Client: The target is a DNA binding protein from Plateaulakevirus, with this sequence: MEKEIKMSKASEFSEYLRENYPVNNYTNAQRKSLFNYGINDADYRTHPCFNKKQLKCPIYSVWTGILARVYDKNQREVYPTYREVSVCEEWLMFSNFRKWFIENHIDGYAIDKDLLSQDNKIYSPETCVFVPTWLNNFTMDVKSRRGIYKIGVNWNNNREKFISRCSNPRTKKREHLGYFDNEINAYNAWLSRKLEHALDLKYEMDTIDLRIYPNVVEIIKSK

The starting minibinder is: MKLYSLEEMQKLFEEVKKLKGDDLDKAIAEYDKAINATIKRGLSDMMLLKEKFQLFVWEEVKKE

Backbone model:
């Protein structure tokens, strides 16, 4: 006697395909491995066509996207950091990934392998979590670095000083933290403010997974 | 070949939603090509948009 768990819309669509577009044993036997590793063992057509519209299973799309990033040689050239990444043996079978997806997916959430453990190299049920857009946005600038100055820092030619700015995740406004004579002081202002924002979001992060907040703090500090 | 930003792809999706019949069918096929090409050249935020698009296609099929 357990409560019924409402499936996400992506999971409902996948179940609709399973109910309405089954495959026979011959079709299942004709499937080839994906990138020499992934096996589509679905008992349904994962992208059937109805009335000129292709119905693509969202779970299958996420799974093939992961496998492509990890094992497709062409995509490894685009994402060289994935050369050391792997997928757990369990998830090489699509049905196992699909089961985990349905049990864990929340509408509007995306899979992430990096927020539960810094420098993680494996996609698995233990290392992946679904994360909302606001959390992805909060961590995006910290994971991606651009420009010649430290994160949050720019140079103002007119004042001949560094500017420090940090986005506020609640108001969505970019806060001006002041002008500074050197880059390090401007960066320290950004760092302090970013950590304050992380702490302000700790409760929300903890509701997703208790490992997220401490890892986000370490990611921020390592910049 | 043009690269589309996330904002541009979101605006294009809203235009696809306004179409009907054969025009919608064509637009769905073209949007699918564009978003997949954009994802291969840039990543992440487009995957959630792609999921919304796939759900939209399912809802249109259910109206049949």
């Amino acid at each position: 006697m357990e409560k019924e768990i409402k499936m996400s819309k992506a999971s409902e669509f996948s179940e609709y395909l399973r109910e309405n577009y089954p495959v026979n044993n011959y079709t299942n036997a004709q499937r080839k491995s994906l990138f020499n590793y992934g096996i589509n063992d679905a008992d349904y057509r994962t992208h059937p066509c109805f009335n000129k519209k292709q119905l693509k299973c969202p779970i299958y799309s996420v799974w093939t996207g992961i496998l492509a990033r990890v094992y497709d040689k062409n995509q490894r050239e685009v994402y060289p950091t994935y050369r050391e990444v792997s997928v757990c043996e369990e998830w090489l079978m699509f049905s196992n990934f699909r089961k985990w997806f349905i049990e864990n997916h929340i509408d509007g959430y995306a899979i992430d392998k990096d927020l539960l453990s810094q420098d993680n190299k494996i996609y698995s049920p233990e290392t992946c979590v679904f994360v909302p857009t606001w959390l992805n946005n909060f961590t995006m600038d910290v994971k991606s670095r651009r420009g010649i100055y430290k994160i949050g820092v720019n140079w103002n030619n007119n004042r001949e000083k560094f500017i420090s700015r940090c986005s506020n995740p609640r108001t969505k406004k970019r806060e001006h933290l002041g002008y500074f004579d050197n880059e390090i002081n401007a960066y320290n202002a950004w760092l302090s403010r970013k950590l304050e924002h992380a702490l302000d979001l700790k409760y929300e992060m903890d509701t997703i997974d208790l490992r997220i907040y401490p890892n986000v703090v370490e990611i921020i500090k390592s910049k | 070949m043009k690269l589309y930003s996330l904002e541009e792809m979101q605006k294009l999706f809203e235009e696809v939603k306004k179409l009907k019949g054969d025009d919608l069918d064509k637009a769905i096929a073209e949007y699918d090509k564009a978003i997949n090409a954009t994802i291969k050249r840039g990543l992440s935020d487009m995957m959630l948009l792609k999921e919304k698009f796939q759900l939209f296609v399912w809802e249109e099929v259910k109206k049949e």

Consultant: Nothing here has been measured; the structures and all effects on binding are computed predictions.

Client: What's the likely effect of W58V in the binder?

Consultant: Likely a large loss in binding. W58, in helix 3, lies against the target's E12, F13 and Y16, and with valine no reliable binding pose emerges. Such a small side chain probably cannot cover the surface that the broad indole ring does. The starting design remains the current lead.

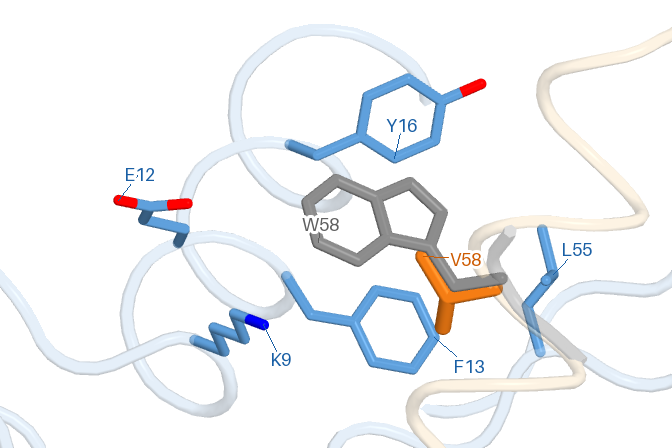
W58V laid onto the earlier pose near target K9, E12, F13, Y16 and L55, with the old side chain gray, the new one orange and target residues blue. In every panel, a dashed line is a polar contact in that particular model; the text counts only contacts that most of the models share.

Client: Is the V61L variant a poorer binder than the current lead?

Consultant: Yes, it is predicted to be poorer. V61, also in helix 3, nestles against the target's F50, K53 and L55, whereas the leucine design has no dependable pose. Both residues are hydrophobic, so the longer shape may be the problem. V61 stays.

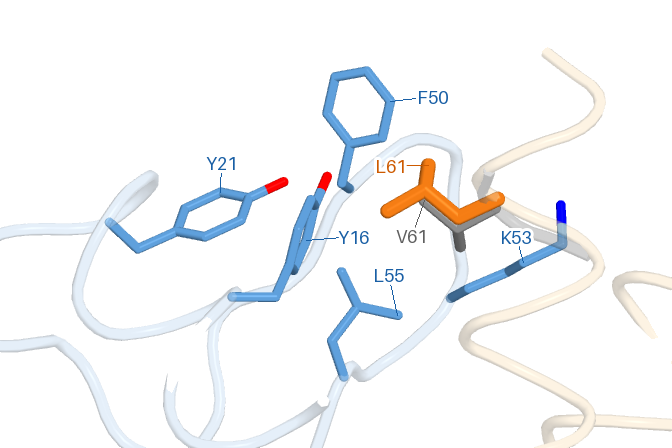
V61L beside target Y16, Y21, F50, K53 and L55.

Client: Does D22E weaken the interaction?

Consultant: No, the modelled interaction is essentially unaffected. D22, in helix 2, has no consistent contact with the target, and the longer glutamate only grazes target K52. The edit is not kept.

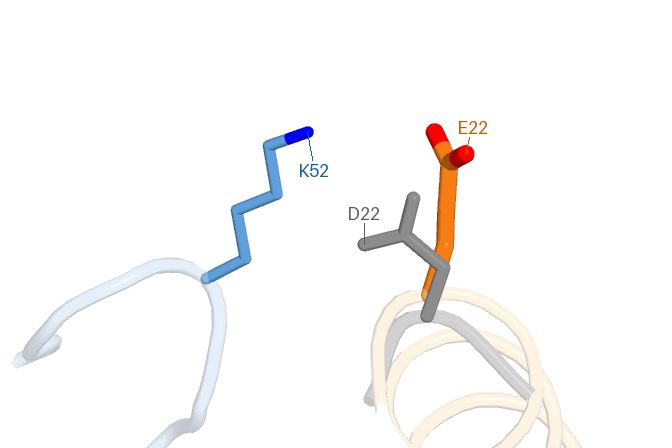
D22E near target K52.

Client: What is E60D likely to do?

Consultant: Probably little to binding. E60, in helix 3, rests against target K53, and aspartate forms a salt bridge with it. Binder D25 gains packing against that lysine, but V57 and V61 lose theirs, and binder Q54 loses target K56. These shifts may cancel, and E60 stays.

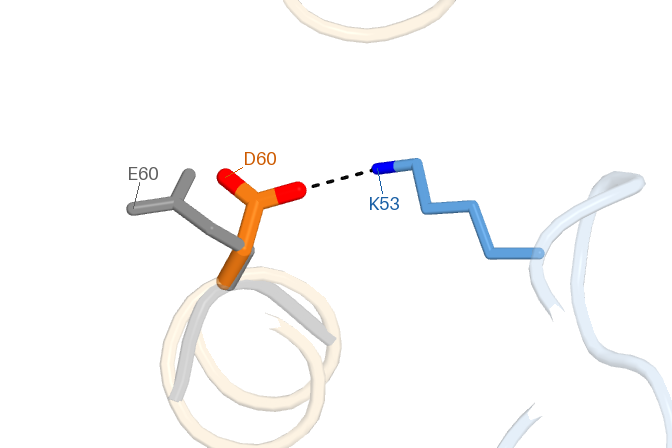
E60D next to target K53.

Client: Does V61Q make a poorer binder?

Consultant: Yes, far poorer in the prediction. Valine's contacts with target F50, K53 and L55 give way to an uncertain pose. Glutamine, like leucine, is longer than valine, and it is also polar, which may suit this largely hydrophobic spot even less. V61 is retained.

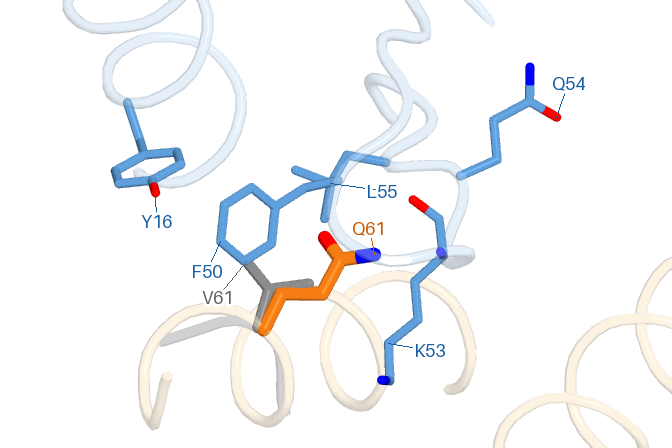
V61Q laid onto the earlier pose, among target Y16, F50, K53, Q54 and L55.

Client: Does L48F loosen the complex?

Consultant: No, predicted binding is about the same. L48, in helix 3, leans on target A110, while phenylalanine leans on G108 instead. That looks like an even trade, so the current lead is unchanged.

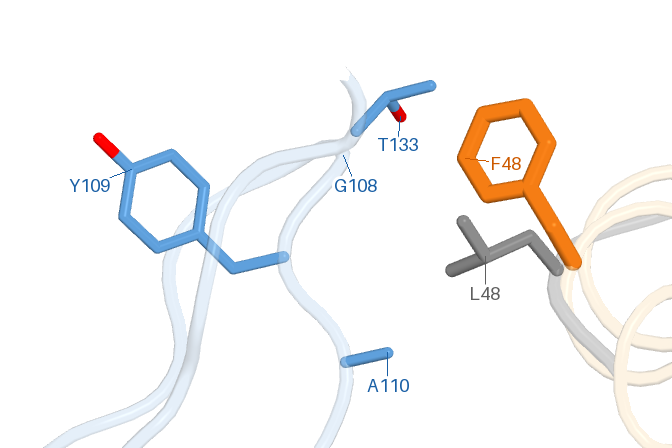
L48F with target G108, Y109, A110 and T133.

Client: What should I expect from D22S?

Consultant: Likely no real change in binding. Neither aspartate nor serine holds a lasting contact with the target. Together with the glutamate design, this suggests that charge matters little here. D22 stays.

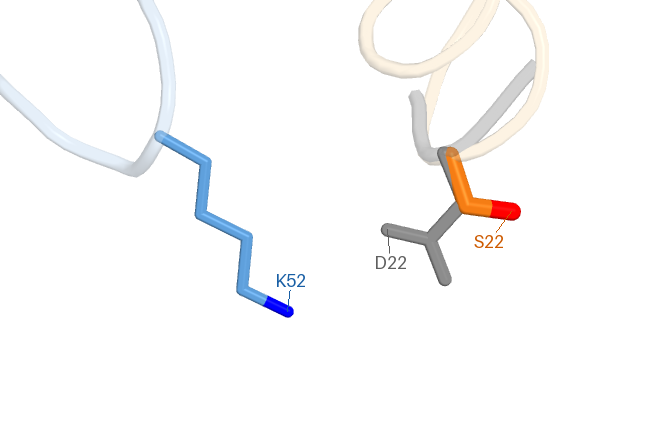
D22S in the vicinity of target K52.

Client: Is the K40N variant a poorer binder than the current lead?

Consultant: No, it is predicted to bind better. K40, in the loop before helix 3, has no stable partner, while asparagine hydrogen bonds to and lies against target Q75, a natural pairing of polar residues. Packing also appears between binder D25, D32 and R41 and target K52, K56 and Y79, respectively. The loop may now be better seated. This becomes the current lead.

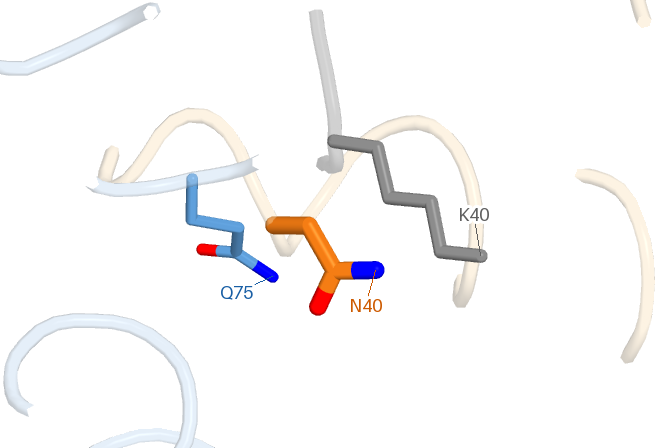
K40N alongside target Q75.

Client: Does G42Q weaken the interaction?

Consultant: Yes, the model has it weakening sharply. G42, in the same loop, only brushes target R69 and Y79, yet the glutamine design finds no convincing pose. Glycine may allow a backbone turn, or a close approach, that a side chain prevents. It stays.

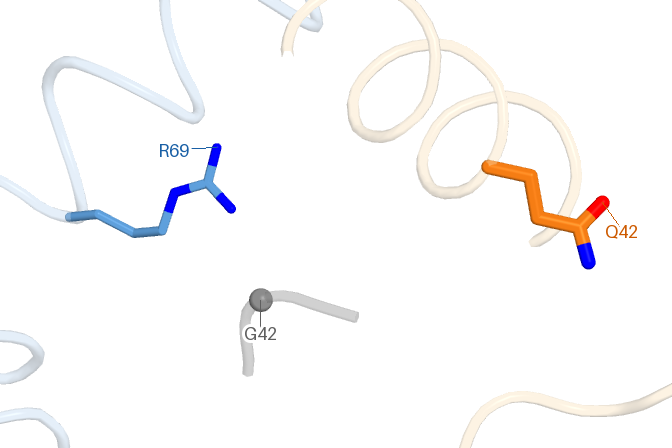
G42Q laid onto the earlier pose, near target R69.

Client: What's the likely effect of L48M?

Consultant: Likely a loss in binding. In the current lead, L48 covers target G108, Y109 and A110; methionine reaches only A110. Binder R41 also loses its packing on target Y79, although binder E51 moves away from the like-charged target D107. Since phenylalanine was tolerated, a branched or ring-shaped side chain may fit better than a slender, flexible one. L48 is kept.

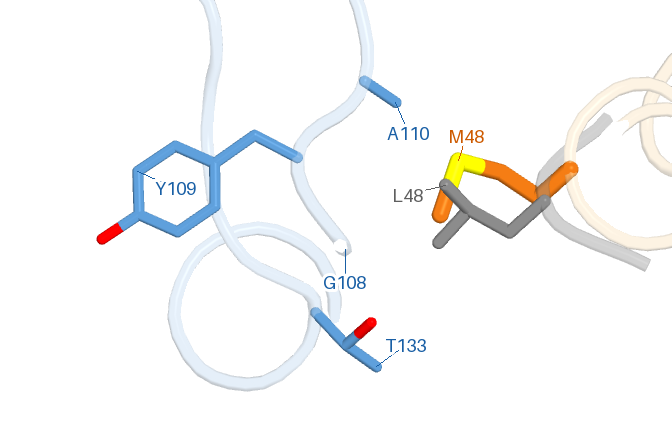
L48M with target G108, Y109, A110 and T133.

Client: Does N40Y give a poorer binder?

Consultant: No, a better one is predicted. Asparagine's contacts with target Q75 are replaced by a backbone hydrogen bond to target Y79. Binder I39 now packs against Y79, S44 hydrogen bonds to target N136, and M47 meets target V62. Meanwhile, binder D22 loses a salt bridge to target K52, and D25 and D32 lose packing on target K52 and K56. The gain may come from a resettling of the loop and nearby helix more than from the ring itself. This is the new current lead.

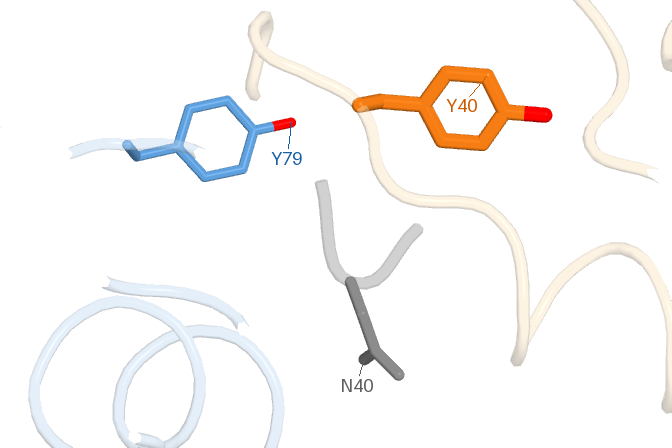
N40Y near target Y79, with the earlier binder laid onto the new pose.

Client: Is the interaction weaker with E51Y?

Consultant: Yes, it is expected to weaken. E51, in helix 3, contacts target A10 and sits close to target D107, another negative charge. Tyrosine removes that pairing and touches target V62 instead of A10. The contacts don't clearly explain the loss, though the ring may be too bulky. E51 stays.

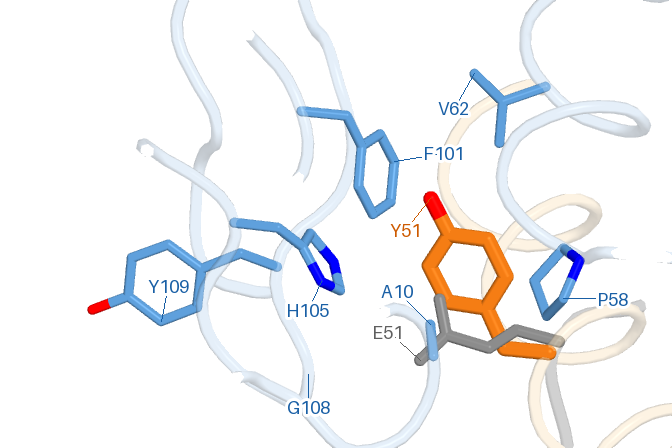
E51Y among target A10, P58, V62, F101, H105, G108 and Y109.

Client: What would V57L probably do?

Consultant: Predicted binding hardly changes. V57, in helix 3, presses on target K53, while leucine only skims target K53, Q54 and L55. The binder's Q54 trades contacts with target P58 and S61 for a hydrogen bond to the backbone of target K56, and binder V61 loses K53. The interface seems to absorb the rearrangement, and the edit is dropped.

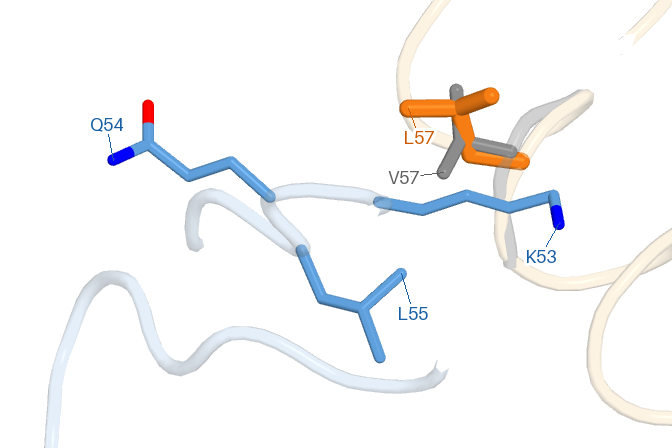
V57L beside target K53, Q54 and L55.

Client: Is the D25E variant a poorer binder than the current lead?

Consultant: No, an equivalent one by prediction. Either acid at this helix 2 position forms a salt bridge with target K53, so length seems unimportant. Binder K50 gains a hydrogen bond to target S61, with no evident benefit. D25 stays.

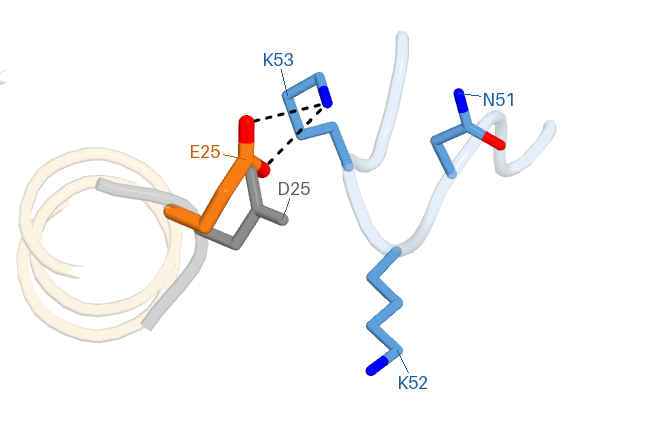
D25E near target N51, K52 and K53.

Client: Does R41M weaken the interaction?

Consultant: No, the predicted interaction tightens. R41, in the loop, packs against target Y79 and makes a backbone hydrogen bond to it. Methionine gives up the packing but makes backbone hydrogen bonds to both Y79 and target R69. Binder I39 swaps packing on Y79 for a backbone hydrogen bond, and Y40 settles against target V78, while binder S44 and E64 lose target N136 and F50. Removing a positive charge near R69 may let the loop lie closer. The edit is kept.

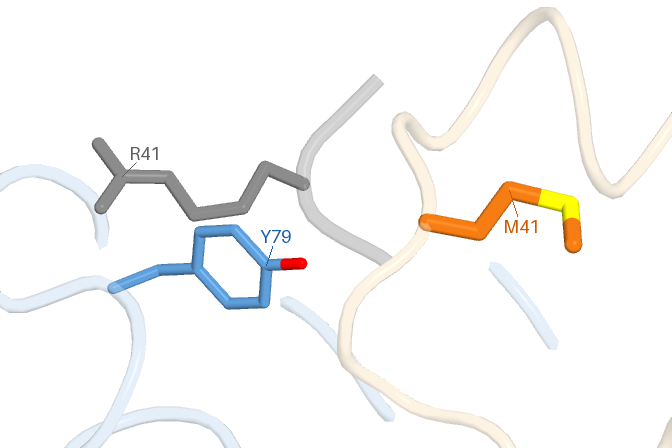
R41M near target Y79, with the earlier binder laid onto the new pose.

Client: Which design is best overall?

Consultant: That one, carrying K40Y/R41M relative to the start. It is predicted to bind far better than the starting design, with a confidently modelled interface. Its sequence is: MKLYSLEEMQKLFEEVKKLKGDDLDKAIAEYDKAINATIYMGLSDMMLLKEKFQLFVWEEVKKE

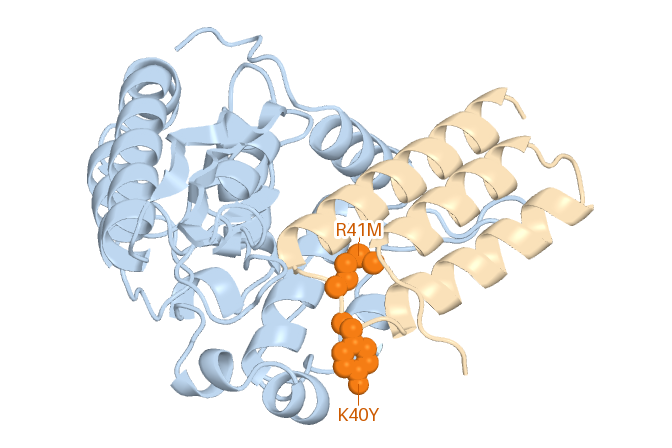
The whole final complex, with the target pale blue, the binder pale orange and side chains that differ from the start as orange spheres.

Client: So what does this target want from a binder?

Consultant: The predictions favor a helix with well-fitted hydrophobic side chains: a large aromatic at binder position 58 against target E12, F13 and Y16, a compact valine at 61 against target F50, K53 and L55, and leucine or phenylalanine at 48 near target G108. Either acid serves at binder position 25, opposite target K53, while positions 22, 57 and 60 tolerate the edits tried.

The predicted gains all come from editing the binder's loop, where tyrosine at 40, methionine at 41 and glycine at 42 accompany backbone hydrogen bonds to target R69 and Y79. The predictions argue against shrinking W58 to valine, lengthening V61, putting glutamine at 42 or methionine at 48, and replacing E51 with tyrosine, despite that glutamate's like-charged neighbor.